Fitting a nanobody to a molybdopterin synthase subunit

The surface this nanobody covers is a patchwork of strands, helices and loops, with aromatic side chains lying among polar and charged ones. It belongs to our target, the molybdopterin synthase catalytic subunit from Planctomycetota.

Target sequence: MTTSAQQNNDCFIETALHEGPVSISPLGWPADCGAECIFLGRTRLESHPKRGLLQRIIYHTYHEMAETKLNEIAIAASQKFPIRAIRIIHAHGPVPPSHASVLIQTATPHRSESFAATKFVIDTLKHAVPIWKQEIWADNSSTWVKGCIAHDLDEHGQSQDPNHDPDQHRHHTPPLDLPYNP

Starting nanobody sequence: QVQLQESGGGLVQAGGSLRLSCATSTHLSDDYVVAWFRQAPGKEREFVAVLLLAIDSADYANSVKNRFTISRDNAKNTVYLQMNSLKPEDTAVYYCAARVLEKPRFSEKDFDNWGQGTQVTVSS

Predicted structure:
């Protein structure tokens, strides 16, 4: 009875683990909300110099604990932000490049709360939920990605996650005006 | 075939510390998870902590987070549970368990190698 759609003050809460990629579905829209934030965590297409192209990420989950922690995160978010509806769905099993492994939807009266709530959820999810990523490469080798659980920092304060790209922040480029044809 | 043996349990005062050891009969490959569970009298067995050996990735039950630390020593084929700030509620038999991650969804029932347990008693 820890997952209730009627938890505290009419906030609709939905949390789930889904086999395979996740996709957006409409929320039942609360009339007093003027903003919805939708976050999709998608698998980037990557190429390893020795292993080839990334074929898929397999998400391993300790299932009952992951379900419980997703619900706890949704409840915590609904208590911290003026959320009227929240959905958190995470994949288990294989997710190929370009497909989504996590969906977060929040509905709030105004947009700043929706952005803040969604960021809180994704940041908390990465640290709190027992989900591990197994990257499967073209040569059929695999590598494990420590999720957003912090590593012990080395003597220079740097992450020891071998799959973490420490240059992602330094390589941030503003969106380019590229052809878009979905 | 992999045998697990816990040690390090005992009687401790509230606020104290213990370190449990789980010795494995062979070196475990990187695709194993090792977990600690506990069972108090009259209660169902509950999850405490889990470690994915490939990357030393740990997760904890909320009731023990920030007090307990799971770790390993590959040279000794041993996984540890460091338990700090112990409370009477932590009194239980502690079990280590292991399994290979081969299916992407797993639960307590999927652990197929279990130790015999070690008693931890925390007095007030």

Every structure and every effect on binding here is computed, not measured. Residues are numbered sequentially along each chain, without an antibody numbering scheme. Replacements are always in the binder, and each mutant is built on and compared with the current lead, the best design so far.

Problem: True or false: relative to the starting design, S107W in CDR3 is predicted to favor binding.

Solution: False; it is predicted to disfavor binding. Binder Ser107 only grazes target Tyr62 and Glu64. With tryptophan there, the nanobody cannot be placed reliably, so we can only guess that the broad, rigid ring fits poorly.

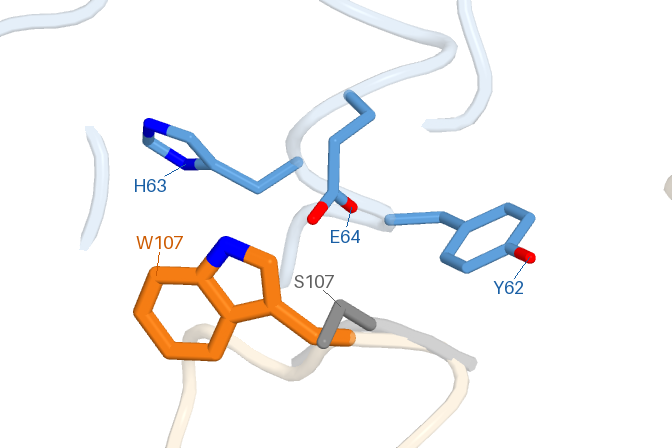
S107W beside target Tyr62, His63 and Glu64, with the old side chain gray, the new one orange and target residues blue. Throughout, dashed lines are the polar contacts of just the one model drawn; the text counts only contacts that most of the models share.

Problem: Predict the direction in which L101Y, also in CDR3, shifts affinity.

Solution: Downward; predicted affinity drops sharply. Binder Leu101 rests against target His60 and Trp144, and the mutant has no dependable binding arrangement. Perhaps a branched aliphatic side chain fits against those rings in a way the longer, flat tyrosine cannot.

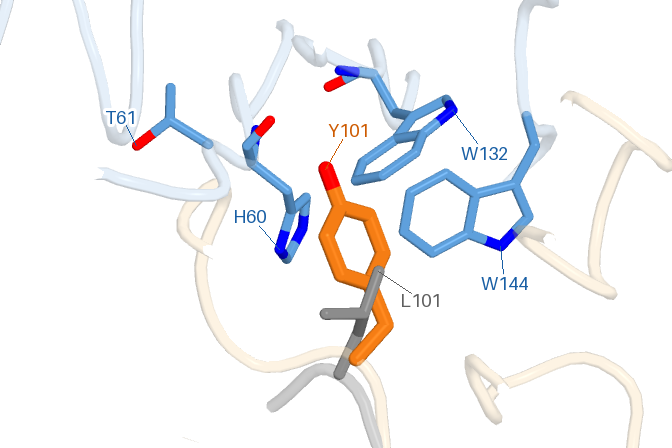
L101Y with target His60, Thr61, Trp132 and Trp144.

Problem: Are S57Y in CDR2, with L101F and S107G in CDR3, likely to strengthen binding?

Solution: No, they are predicted to weaken it greatly. Binder Ser57 hydrogen-bonds to target Trp132 and lies against it. Here that small side chain becomes bulky, position 101 again receives a ring, and glycine adds flexibility. The resulting complex is uncertain, and we cannot divide the blame.

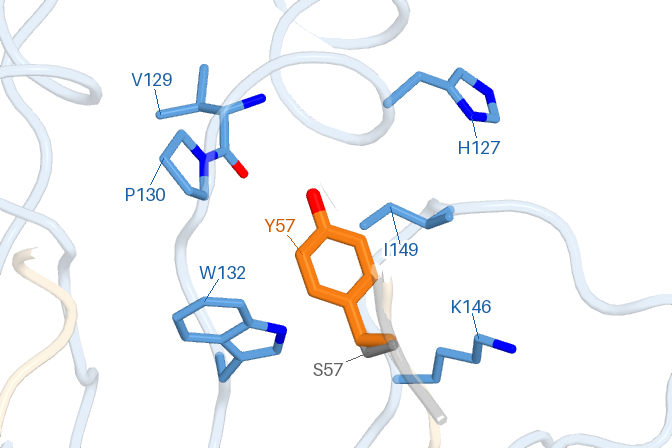
S57Y with target Pro130, Trp132 and Lys146.

Problem: With S57T and D59N in CDR2, is binding tightened or loosened?

Solution: Tightened, by the look of the prediction, and this mutant becomes the current lead. Binder Thr57 gives up serine's hydrogen bond and merely brushes target Trp132 and Gly147. Binder Asn59 stays against target Pro130 and adds a hydrogen bond to the backbone of target Ala128, plausibly because an amide can donate where aspartate cannot. Binder Asn62 also gains a bond to target Lys69. Neither replacement is tested alone, so the credit goes to the pair.

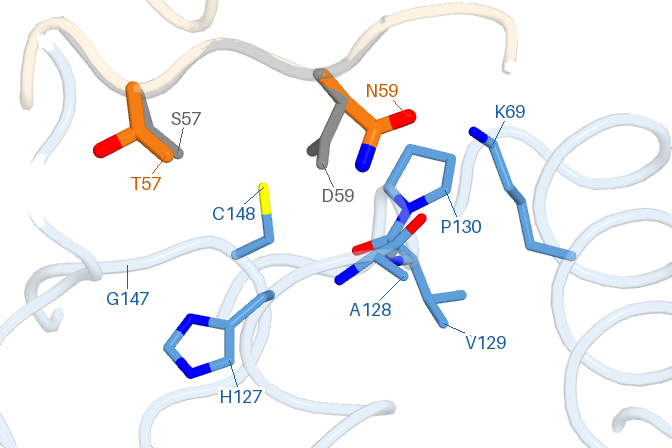
D59N and S57T with target Lys69, Ala128, Pro130 and Gly147.

Problem: Suppose L52E in CDR2 and F111L in CDR3 are present. Does the nanobody become a poorer binder?

Solution: Yes, a far poorer one is predicted. Binder Leu52 sits against target Trp132 and Trp144, and binder Phe111 against target Tyr62. Burying a charge beside tryptophans is probably costly, and losing the phenyl ring may hurt too, but there is no trustworthy structure to consult.

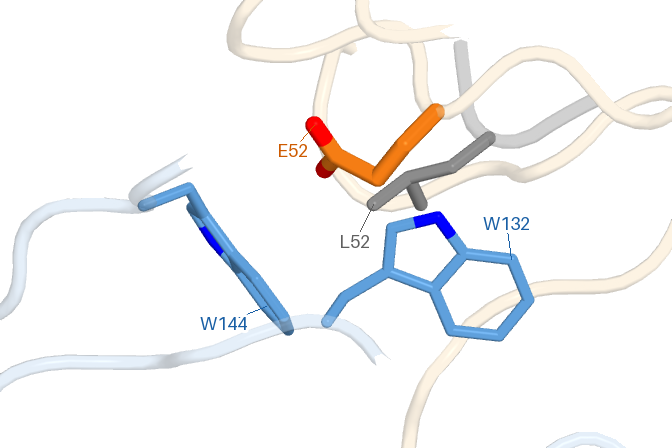
L52E with target Trp132 and Trp144.

Problem: True or false: relative to the current lead, T57I with L101S is expected to favor binding.

Solution: False; the pair is expected to disfavor it strongly, and the nanobody's placement becomes unclear. Binder position 57 loses its hydroxyl near target Trp132, while position 101 loses the hydrocarbon that meets target His60 and Trp144. Either could matter.

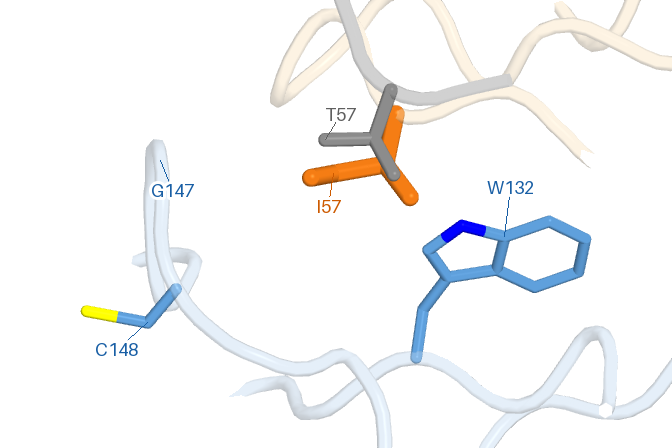
T57I with target Trp132, Gly147 and Cys148.

Problem: In which direction does D56Y in CDR2 shift affinity?

Solution: Neither; predicted affinity is about unchanged. Binder Asp56 has no regular partner, whereas the tyrosine reaches target Leu178. The nanobody shifts, bringing its Pro104 onto target His60 and taking its Val33 off target Trp132. Gains and losses may cancel, and the current lead keeps Asp56.

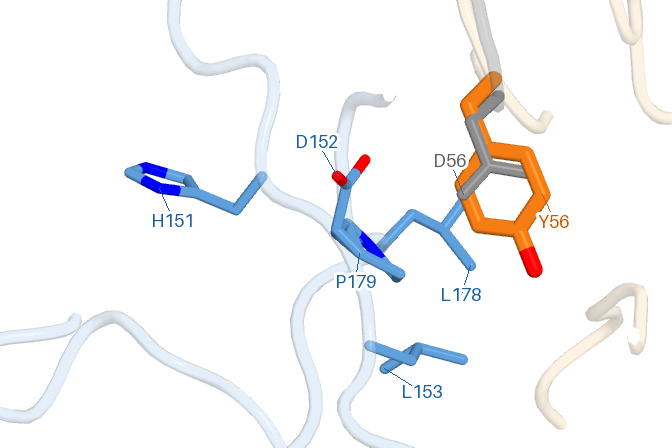
D56Y with target His151, Leu153, Leu178 and Pro179.

Problem: Are A54Q in CDR2 and S107H in CDR3 likely to strengthen binding?

Solution: No, modelled binding is much weaker, with no convincing complex. The small binder Ala54 lies against target Trp144, where glutamine may lack room. Histidine also puts a ring near target Tyr62 and Glu64, so the cause remains open.

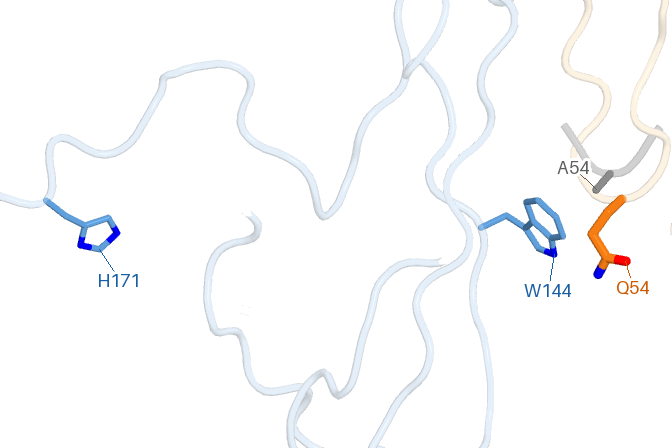
A54Q with target Trp144 and His171.

Problem: With L101S alone, is binding tightened or loosened?

Solution: Greatly loosened, according to the prediction, even without T57I. Serine is presumably too small and polar to replace leucine against target His60 and Trp144, though no reliable structure confirms it. Since tyrosine also fares badly, shape and hydrophobicity both seem to count here.

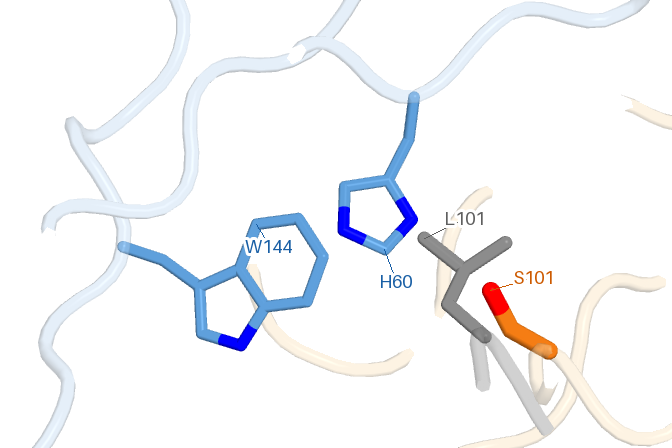
L101S with target His60 and Trp144.

Problem: Suppose CDR2 carries L52F and D56L, and CDR3 carries F106L. Is this a poorer binder?

Solution: Yes, far poorer in the prediction, which settles on no clear arrangement. Binder Phe106 nestles against target Thr61, Tyr62 and Trp132, while its backbone hydrogen-bonds to those of target Thr61 and His63. Leucine could keep those bonds but may fill the space badly. Phenylalanine at binder position 52 may also crowd target Trp132 and Trp144, so no single replacement can be blamed.

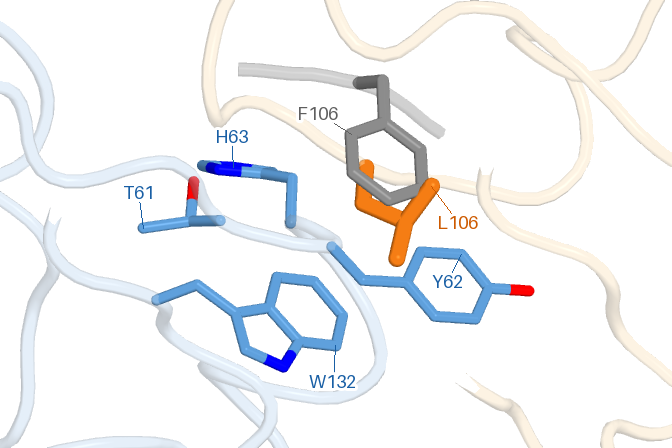
F106L with target Thr61, Tyr62, His63 and Trp132.

Problem: True or false: L52R and L53F in CDR2, with L101V, are predicted to favor binding over the current lead.

Solution: False; predicted binding suffers heavily, and the mutant's contacts cannot be read. Binder Leu53 has no consistent target contact, but the other two leucines both touch target Trp144. Adding charge at one and shortening the other may spoil that hydrophobic cover.

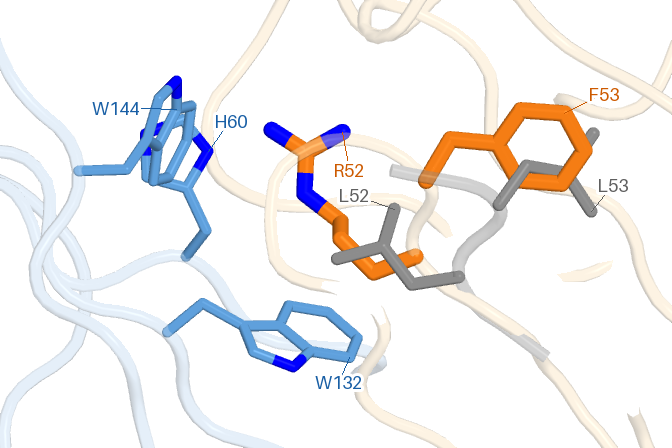
L52R and L53F with target His60, Trp132 and Trp144.

Problem: Predict which way T57N moves affinity.

Solution: Upward; computed affinity rises, and T57N joins the current lead. Where threonine only skims target Trp132, asparagine lies against it and restores a hydrogen bond like the original serine's. That polar contact seems to outweigh the loss of binder Phe111's contact with target Tyr62.

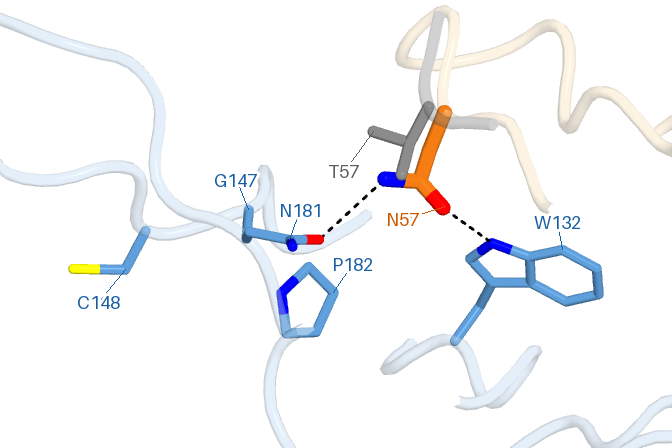
T57N with target Trp132, Gly147 and Cys148.

Problem: Are D31Y in CDR1, with S107R and E108S in CDR3, likely to strengthen binding?

Solution: Yes, stronger binding is predicted, and all three are carried forward. Binder Arg107 lies along target His63 and Glu64. Binder Glu108 scarcely reaches target Tyr62 and Glu64, but serine hydrogen-bonds to both and adds a bond from its backbone to Glu64. Adding positive charge and removing negative charge should suit this acidic spot.

Binder position 31 loses its faint contact with target Trp144. Meanwhile binder Tyr32 gains a hydrogen bond to target His60, and binder Leu101 leaves target His60 and Trp144. With so much moving, we can credit only the set.

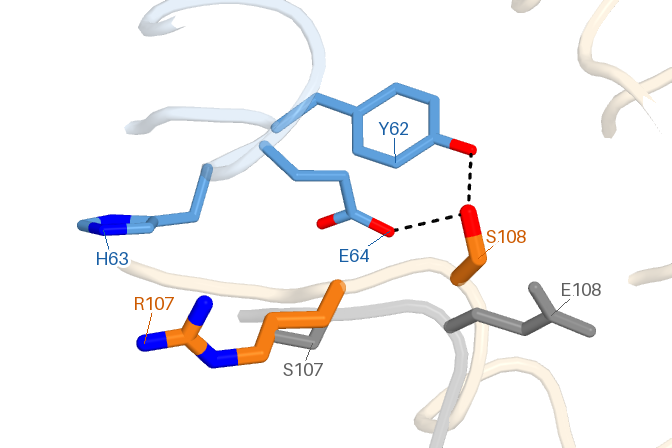
S107R and E108S with target Tyr62, His63 and Glu64.

Problem: Does V50W in CDR2 tighten or loosen binding?

Solution: It loosens modelled binding severely. Tryptophan touches target Tyr62 and Trp132 just as valine does, but look at the neighbors. Binder Asn59 loses target Ala128 and Pro130 and meets Trp132 instead, and the backbone of binder Tyr60 loses its bond to target Lys69. The extra bulk appears to pry this edge away.

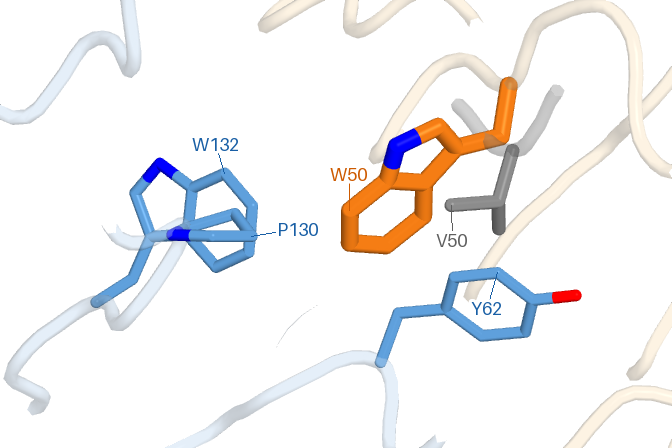
V50W with target Tyr62, Pro130 and Trp132.

Problem: Suppose I55F in CDR2 and R107K in CDR3 are present. Does the binder become poorer?

Solution: Yes, it is predicted to be far poorer, and its position on the target is uncertain. Binder Ile55 leans on target Trp144 and Lys146, where a ring may not fit. Lysine keeps the charge near target His63 and Glu64 but lacks arginine's flat guanidinium group. Either replacement could be responsible.

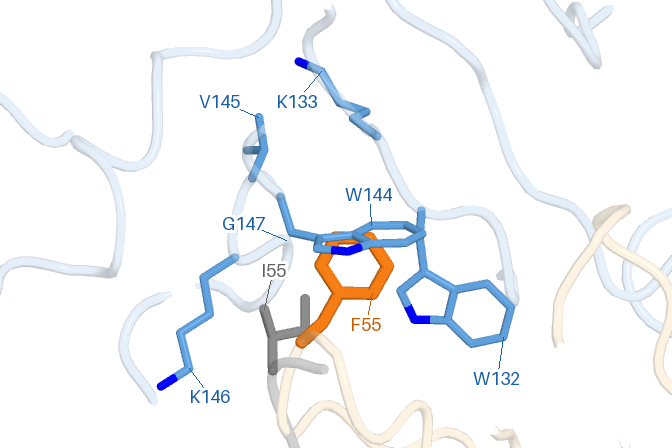
I55F with target Trp132, Trp144 and Lys146.

Problem: True or false: relative to the current lead, P104G in CDR3 is expected to favor binding.

Solution: False; a large loss is expected, and no credible complex emerges. Binder Pro104 contacts target Ile58 and His60 and makes a backbone-to-backbone hydrogen bond with target Thr61. Glycine removes the ring and probably relaxes a loop that proline holds ready for pairing.

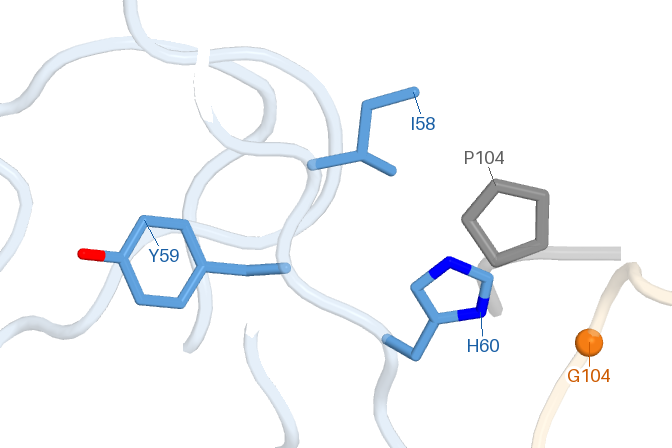
P104G with target Ile58, Tyr59 and His60.

Problem: Predict the direction in which R105H in CDR3 shifts affinity.

Solution: Neither direction; computed affinity stays about level. Like arginine, histidine rests on target His63 and His92, and it adds a hydrogen bond to the former. This may be offset by bonds lost from binder Glu102 to target Gln134 and from binder Ser108 to target Glu64. The current lead keeps Arg105.

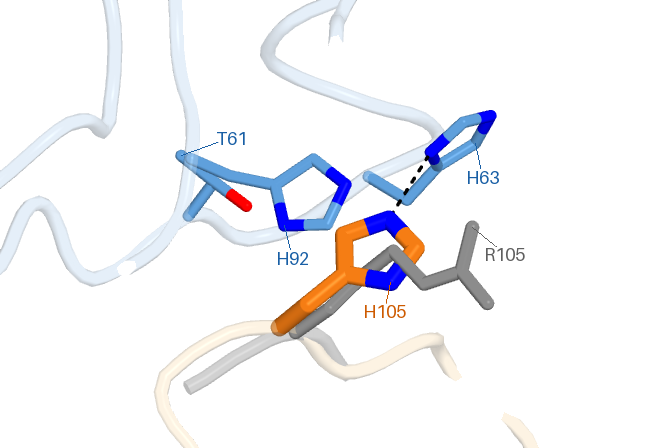
R105H with target Thr61, His63 and His92.

Problem: Is S108T likely to strengthen binding?

Solution: Yes, that is the prediction, and the replacement is kept. Threonine retains the hydrogen bond to target Tyr62 and the one from its backbone to target Glu64, but loses serine's side-chain bond to Glu64. Binder Glu102 also loses contacts. These changes do not explain the gain.

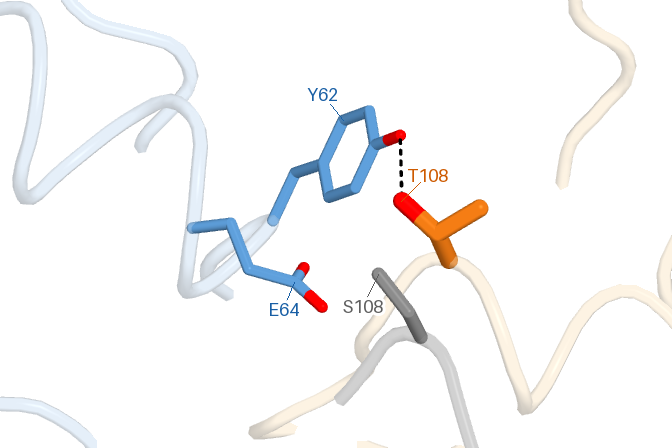
S108T with target Tyr62 and Glu64.

This last mutant is the best design overall. It carries D31Y, S57N, D59N, S107R and E108T, has a confidently modelled interface, and is predicted to bind far better than the start.

Final sequence: QVQLQESGGGLVQAGGSLRLSCATSTHLSDYYVVAWFRQAPGKEREFVAVLLLAIDNANYANSVKNRFTISRDNAKNTVYLQMNSLKPEDTAVYYCAARVLEKPRFRTKDFDNWGQGTQVTVSS

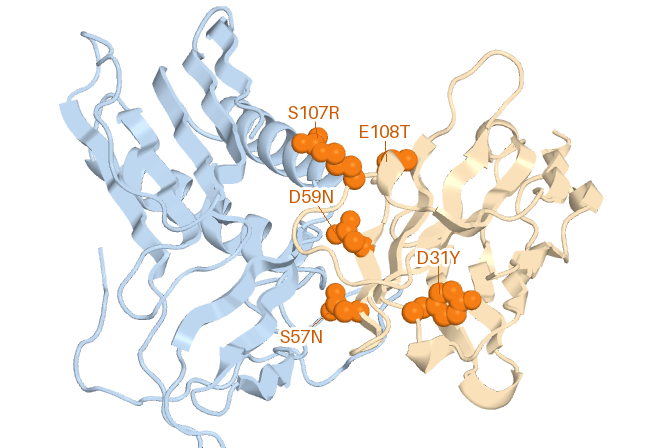
The whole final complex, with the target pale blue, the binder pale orange and side chains that differ from the start as orange spheres.

So what does this target want? Around target Trp132 and Trp144, the predictions favor aliphatic side chains on the binder: Val50, Leu52, Ala54 and Ile55. Beside them they favor neutral amides, with binder Asn57 bonding to target Trp132 and binder Asn59 to target Lys69 and Ala128. The binder's framework supports this edge, its Phe47 meeting target Tyr62 and Met65, and its Tyr60 and Asn62 bonding to target Lys69.

Along target His60 to Glu64, the favored binder pairs backbones through its rigid Pro104 and aromatic Phe106, helped by its Tyr32. It offers arginine at 107 and a small hydroxyl side chain at 108, preferably threonine, while 105 accepts arginine or histidine.

The predictions argue against tryptophan at binder positions 50 or 107, glycine at 104, and tyrosine or serine at 101, although Leu101 no longer contacts the target in the final design. Charge or added bulk at 52, 54 and 55 also looks risky, as does shrinking Phe106, but those warnings rest on mutants with several replacements.